Designing a minibinder for a Desulfitobacteriaceae cofactor biosynthesis domain

How do two helices hold on to a surface where oily side chains, exposed backbone and flexible charges lie side by side? That is the problem posed by our target, a dinitrogenase iron-molybdenum cofactor biosynthesis domain-containing protein from Desulfitobacteriaceae.

Here is the target: MNSMLVGFASSDGLTIDSHFASAPGFERYVFTMDSQGVYQDSQGAKGPAESEDKVDARIQILKECAIVYCTQIGGPAAARLVQSGIHPIKVPEGTPIADEVRRLDQLLSSQKLPPWLKKKLNQEGN

And here is the starting 64-residue minibinder: SREELEKELERLYKKSERTAKELKHYPEKLLKGDDSANKIVERLWDKVSETFQQPLDVVIKLNQ

Structure prediction before any mutation:
């Protein structure tokens, strides 16, 4: 199955409103080439104590995602995400998740995908 | 025109590939304790976002 998971840093489940390292959780949607993105779940960032590596906890939540939307991210966290195959995308605080889901739906239905995303969607177990 | 949009899309995807390649040269351990390097990577992250969003805008126009 050619699908991808996308995470959205959110405190209210409706808008992208959080910095990556301090987001209370992530809404996750699954996208396929021929269908609208479908809400999958909400993953709270309740891992280890607050003083531990918050970035590690969030990367574990997103480890199967191709993309994560947030309002801000620090350089070290962004580098780790990219090295883990996760593209961090910056949007203005308060951007509705539904708006970005619609934009991704349009991209995938067009089949005019960036090479890195096309490779990600075809890369199962490699 | 549609031809102009398709050429723009091709150009933006090449730019996107180059930007992603540049960002991979900044490992996390290099950035710890170096505020100048951190700001460079944050700016590169903005650029990664732009090189995703700009092609997406062009694709949406092509679908209209």
């Amino acid at each position: 199955m050619n699908s991808m998971l996308v995470g959205f840093a959110s405190s209210d489940g409706l808008t992208i409103d959080s910095h990556f390292a301090s987001a209370p959780g992530f809404e996750r949607y699954v996208f396929t080439m021929d269908s609208q993105g479908v809400y999958q779940d909400s993953q709270g960032a309740k891992g280890p104590a607050e003083s531990e590596d918050k970035v590690d906890a969030r990367i574990q939540i997103l480890k199967e995602c191709a993309i994560v939307y947030c309002t801000q991210i620090g350089g070290p966290a962004a580098a780790r995400l990219v090295q883990s195959g996760i593209h961090p995308i910056k949007v203005p605080e308060g951007t509705p998740i539904a708006d970005e889901v619609r934009r991704l739906d349009q991209l995938l239905s067009s089949q005019k995908l960036p090479p890195w995303l096309k490779k990600k969607l075809n890369q199962e177990g490699n | 025109s549609r031809e102009e949009l398709e050429k723009e899309l091709e150009r933006l995807y090449k730019k996107s590939e180059r930007t992603a390649k540049e960002l991979k040269h900044y490992p996390e351990k290099l950035l710890k304790g170096d505020d100048s390097a951190n700001k460079i990577v944050e700016r590169l992250w903005d650029k990664v976002s732009e090189t995703f969003q700009q092609p997406l805008d062009v694709v949406i126009k092509l679908n209209q």

Every structure is modelled, and every binding outcome is a prediction drawn from it rather than a measurement. Each design is built on, and compared with, the best so far, which we call the template.

1. We begin with V48F in the binder's second helix, where valine only grazes target H87 and P88. This design is predicted to bind more strongly and becomes the template. Phenylalanine lies against target H87, I89 and W116, probably filling space that valine cannot reach.

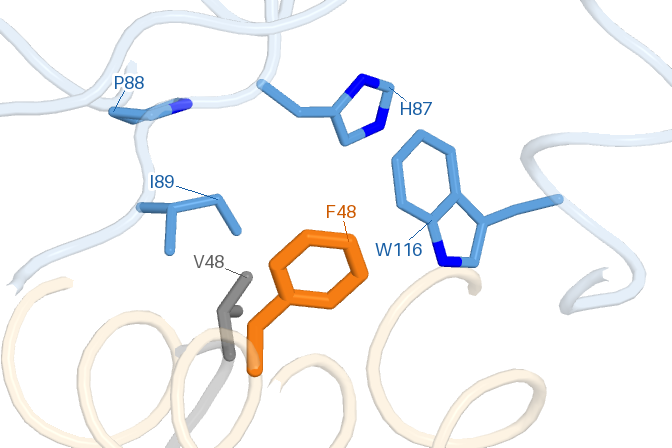
V48F, with the old side chain gray, the new one orange, and target H87, P88, I89 and W116 blue. These views use one predicted model apiece and draw its polar contacts as dashes; the text counts only contacts that most of the models share.

2. Next door, S49T replaces a serine that touches target K90 and hydrogen-bonds to its backbone. According to the model, binding is essentially unaffected, so serine stays. Threonine makes the same contacts, its extra methyl apparently adding little.

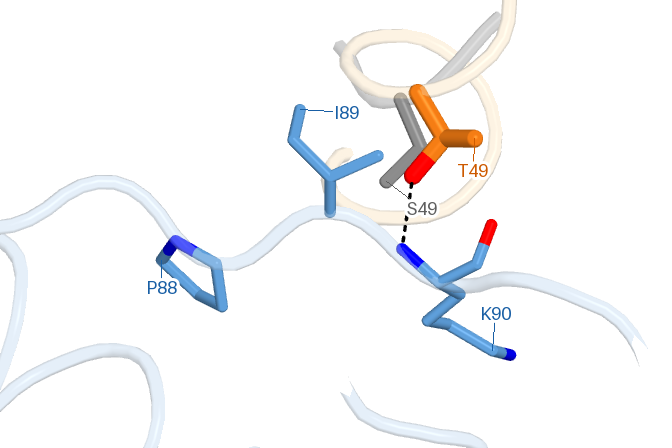
S49T beside target P88, I89 and K90.

3. V41N changes a second-helix valine resting on target G75. Our calculations indicate that this disfavors complex formation. Asparagine still meets the glycine, but may shed water from its amide without gaining a hydrogen bond in return.

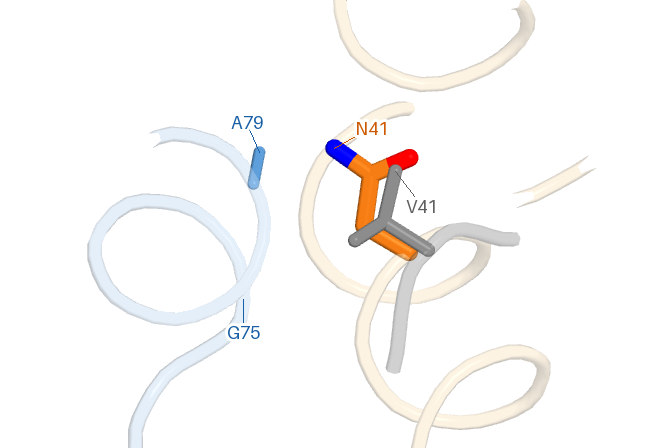
V41N near target G75 and A79.

4. In the first helix, Y13H replaces a tyrosine that lies along the target loop from K112 to P115 and hydrogen-bonds to the K112 backbone. The variant is expected to bind less avidly. Histidine bonds to the backbone of both K112 and L113 but loses packing against K112, suggesting that nonpolar coverage matters more than an extra bond.

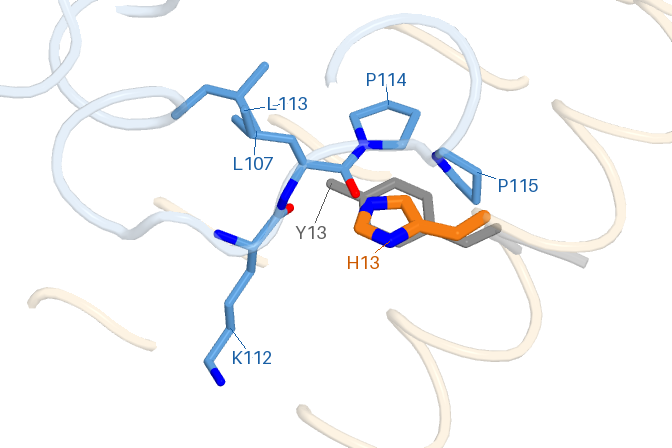
Y13H with target L107 and K112 through P115.

5. Y13E swaps the same loop-contacting tyrosine for an acid. Predicted binding is weaker than the template's. Glutamate finds no lasting contact, perhaps because its charge prefers water.

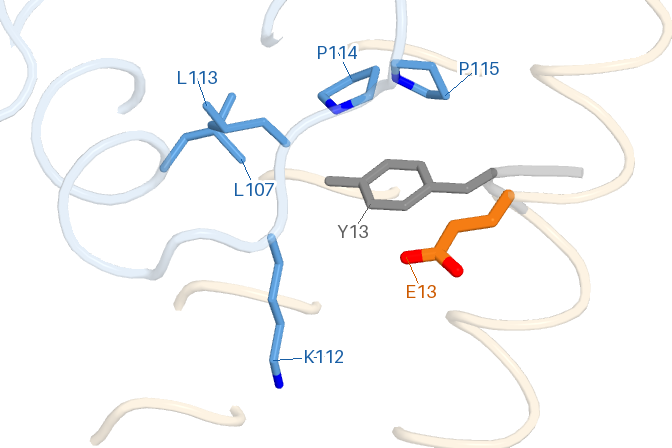
Y13E with target L107 and K112 through P115.

6. Near the binder's C-terminus, L62Q alters a leucine leaning on target K112. In the model, the substitution decreases binding. Glutamine hydrogen-bonds to that lysine, apparently a poor exchange for packing, though contacts elsewhere shift too.

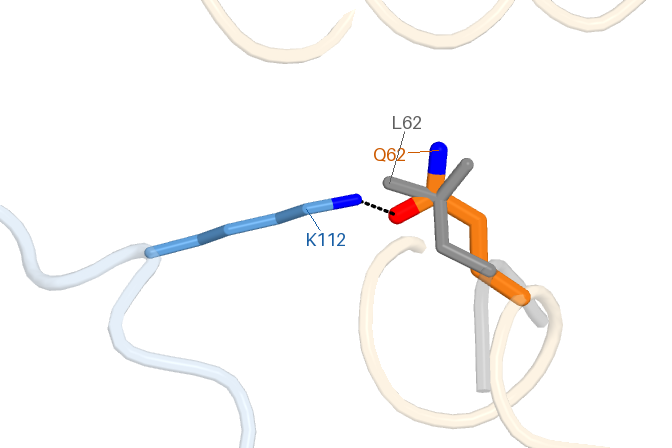
L62Q beside target K112.

7. L31Q replaces a first-helix leucine touching target A79, R80 and Q83. The calculations find the complex less favorable. Glutamine makes no steady contact, and binder L30 and E42 lose hold of target G75, so the cost may extend beyond one side chain.

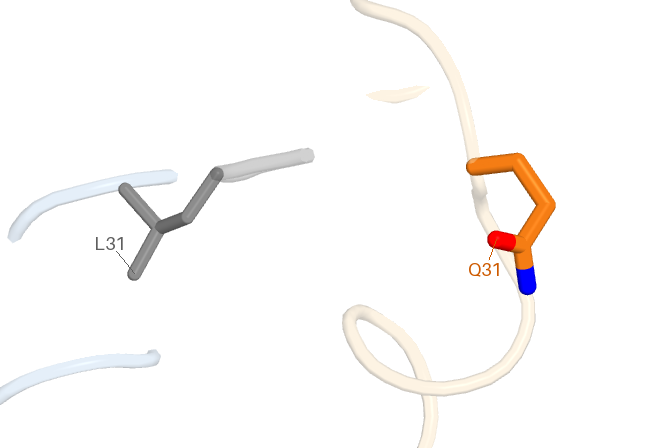
L31Q, with the old binder overlaid on the new pose and no target residue close enough to draw.

8. W45V exchanges a second-helix tryptophan that contacts target A78, V82, H87 and P88 and hydrogen-bonds to the P88 backbone. This variant is expected to bind more avidly, and we carry it forward. Valine sits against target P88 and K90, while binder L23 reaches target V82. Less bulk may let the helices settle better.

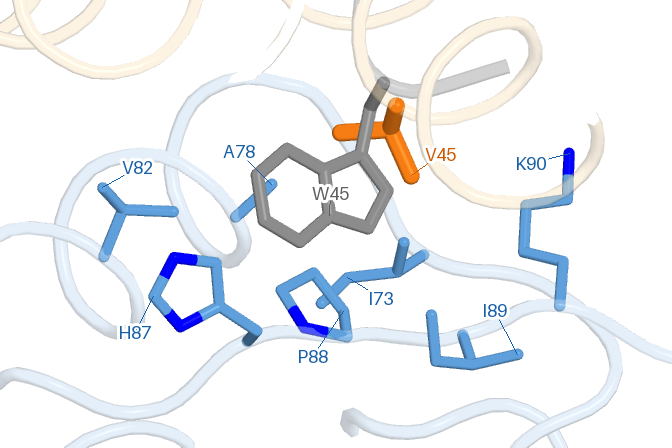
W45V amid target A78, V82, H87, P88 and K90.

9. I60H changes a second-helix isoleucine lying against target R103 and Q106. This binder is predicted to bind more weakly. Histidine only brushes Q106, and binder Q53 loses its hydrogen bond to target E100; the ring may fit poorly here.

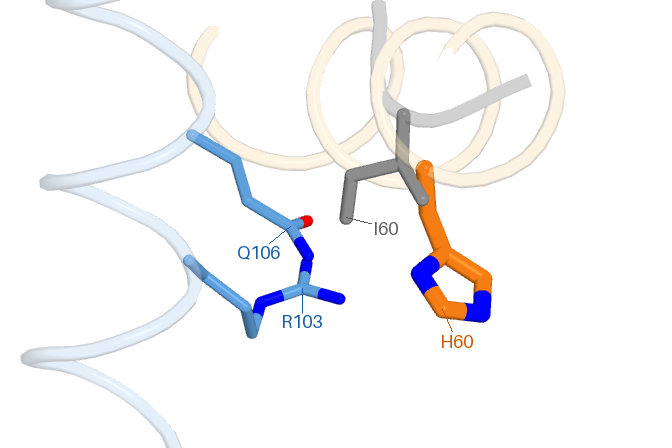
I60H beside target R103 and Q106.

10. I60V trims one carbon from that isoleucine next to target R103 and Q106. According to the model, binding decreases. Valine merely skims Q106, suggesting that reach matters in this template.

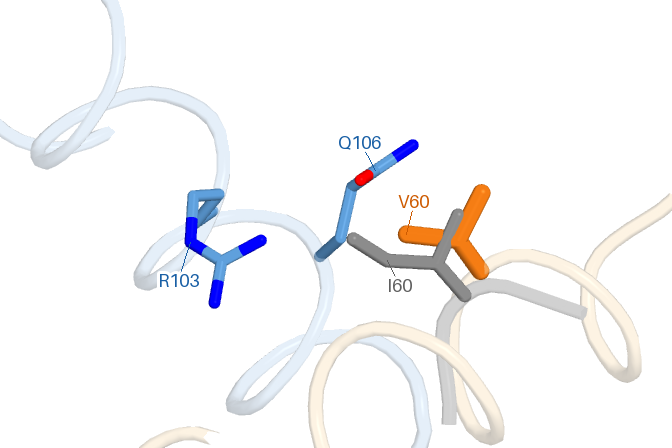
I60V beside target R103 and Q106.

11. P27A replaces a first-helix proline touching target A79. Our calculations indicate that this favors complex formation, giving a new template. Alanine meets target A79 and V82, and the binder's K24 backbone hydrogen-bonds to target Q83. Removing proline plausibly relaxes the helix.

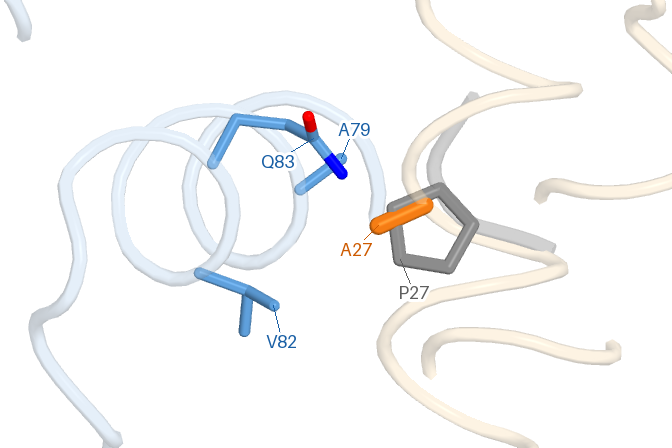
P27A with target A79, V82 and Q83.

12. P55I changes a second-helix proline with no stable target contact. The variant is expected to bind more avidly and is kept. Isoleucine reaches target P114, although binder L9 and L62 leave target K112. Added packing, a more regular helix, or both could be responsible.

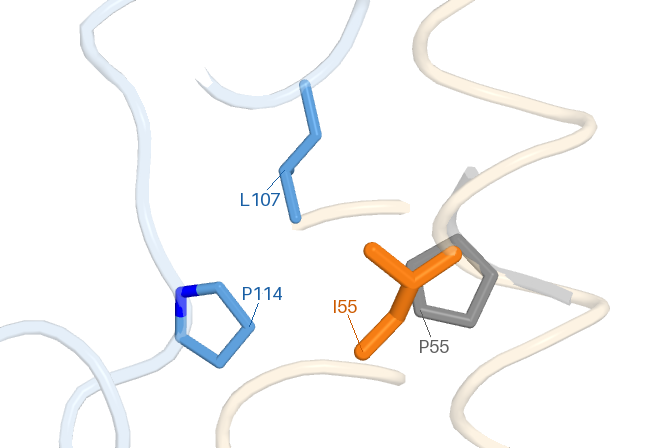
P55I near target L107 and P114.

13. Now Y13I and Q53I come together. The tyrosine covers the target's K112 to P115 loop, and the second-helix glutamine hydrogen-bonds to target R103. Predicted binding is stronger, and both join the template. I13 rests on target K112 and L113, I53 lightly touches target I89, V91, E100 and R103, and binder S16 gains target P114. Nonpolar contact may outweigh the lost hydrogen bonds, but we cannot credit either substitution alone.

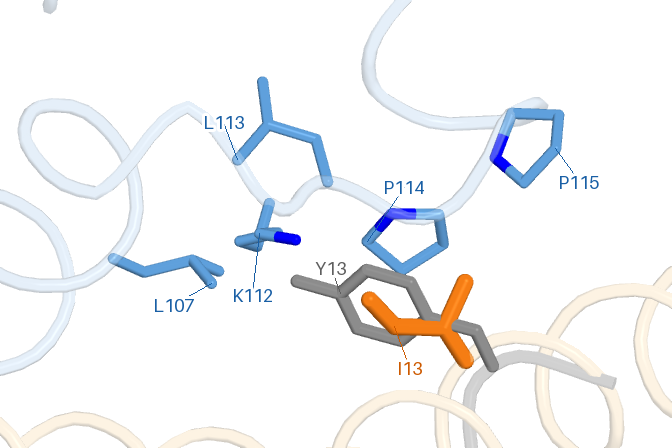
Y13I with target L107 and K112 through P115.

14. E17D shortens a first-helix glutamate that touches target P115 and hydrogen-bonds to the W116 backbone. The model shows binding about unchanged, so glutamate stays. Aspartate keeps only the P115 contact, implying that the bond contributes little.

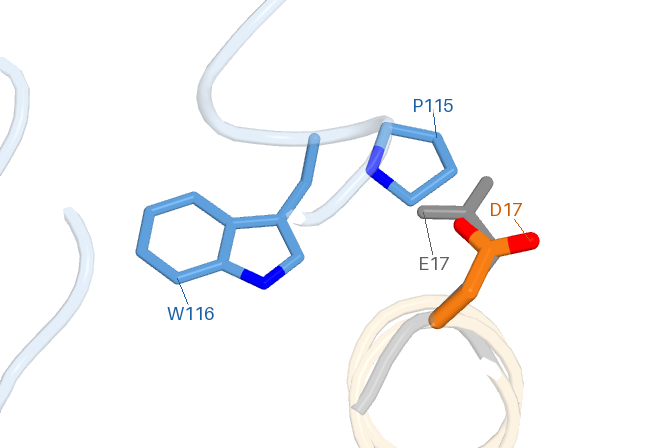
E17D beside target P115 and W116.

15. E17Q removes the charge from that glutamate beside target P115 and W116. The calculations rate it roughly neutral, and the template stands. Glutamine preserves both contacts, so the charge seems dispensable.

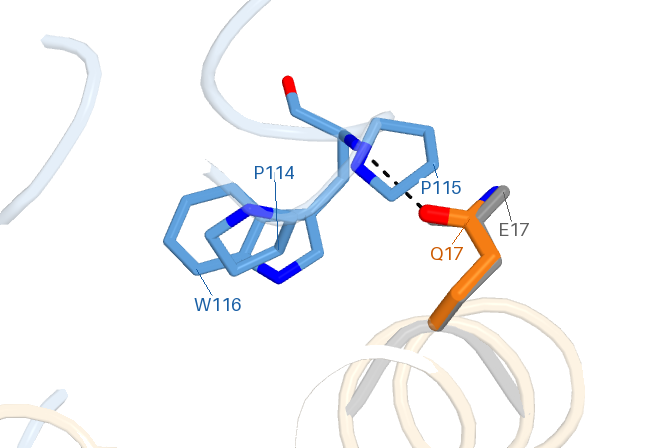
E17Q beside target P114, P115 and W116.

16. E17D returns with K24Q, also in the first helix. The glutamate meets target P115 and W116, while the lysine's backbone bonds to target Q83. Expected binding is about equal to the template's, and neither is kept. Aspartate again loses its bond, while Q24 touches target V82 and adds bonds to its backbone and to Q83. These extra contacts bring no evident gain.

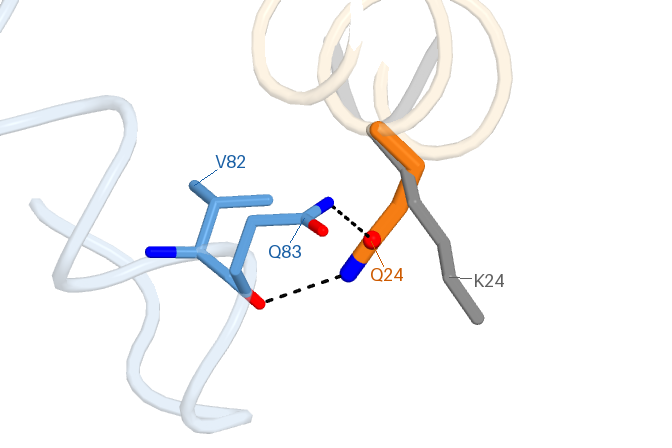
K24Q beside target V82 and Q83.

17. L31A and I60S shrink the leucine on target A79, R80 and Q83 and the isoleucine on target R103. This binder is predicted to bind about as strongly, leaving the template unchanged. Alanine just grazes Q83, and serine Q106. Binder L30 gains target A79, which may offer compensation that L31Q lacks.

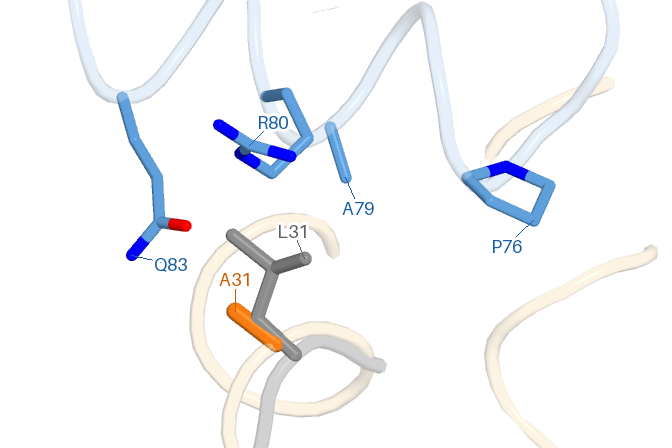
L31A with target P76, A79, R80 and Q83.

18. We revisit I60V, with isoleucine now touching only target R103. According to the model, binding is largely unaffected, and isoleucine stays. Valine brushes target R103 and Q106. Its earlier cost is gone, perhaps because the intervening substitutions leave less resting on this position.

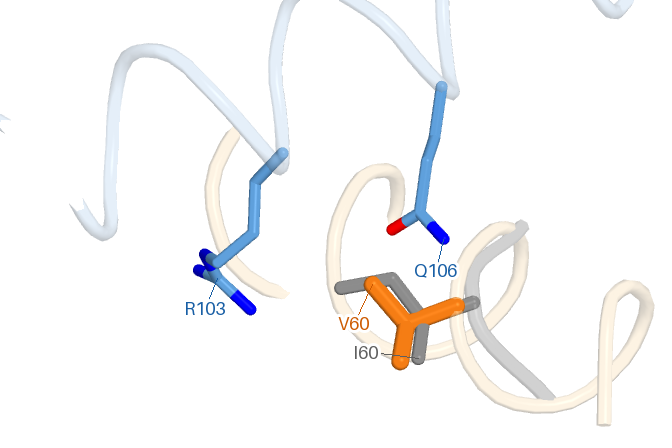
I60V with target R103 and Q106.

The best overall is design 13, carrying Y13I, P27A, W45V, V48F, Q53I and P55I. It has a confidently modelled interface and is predicted to bind far better than the start.

Here is its sequence: SREELEKELERLIKKSERTAKELKHYAEKLLKGDDSANKIVERLVDKFSETFIQILDVVIKLNQ

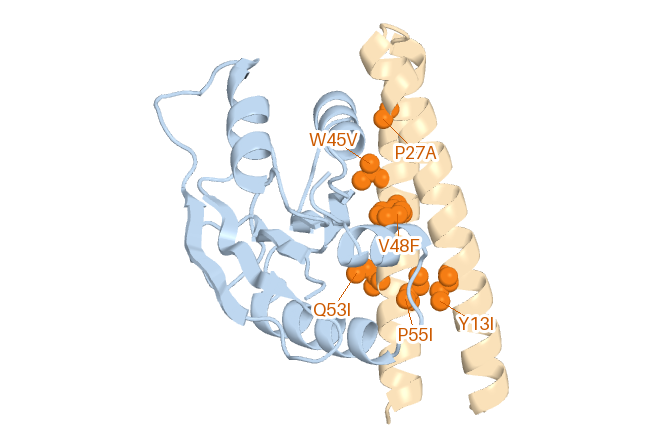
The final complex, with the target pale blue, the binder pale orange, and side chains that differ from the start as orange spheres.

So what does this target want? The predictions favor an aromatic center, with binder F48 and the unvaried F52 against target I89 and W116, and a compact valine at binder position 45. They favor alanine at 27 and isoleucine at 55 over prolines, and a largely nonpolar residue at 13 along the target loop, best as isoleucine paired with I53. The model also retains untested salt bridges from binder D46 to target K90 and binder D57 to target R103.

On the binder, the predictions argue against tryptophan at 45, histidine or glutamate at 13, and polar amides at 31, 41 and 62. Isoleucine is the safest choice at 60, though its importance depends on the template, while the polar variations at 17, 24 and 49 make little predicted difference.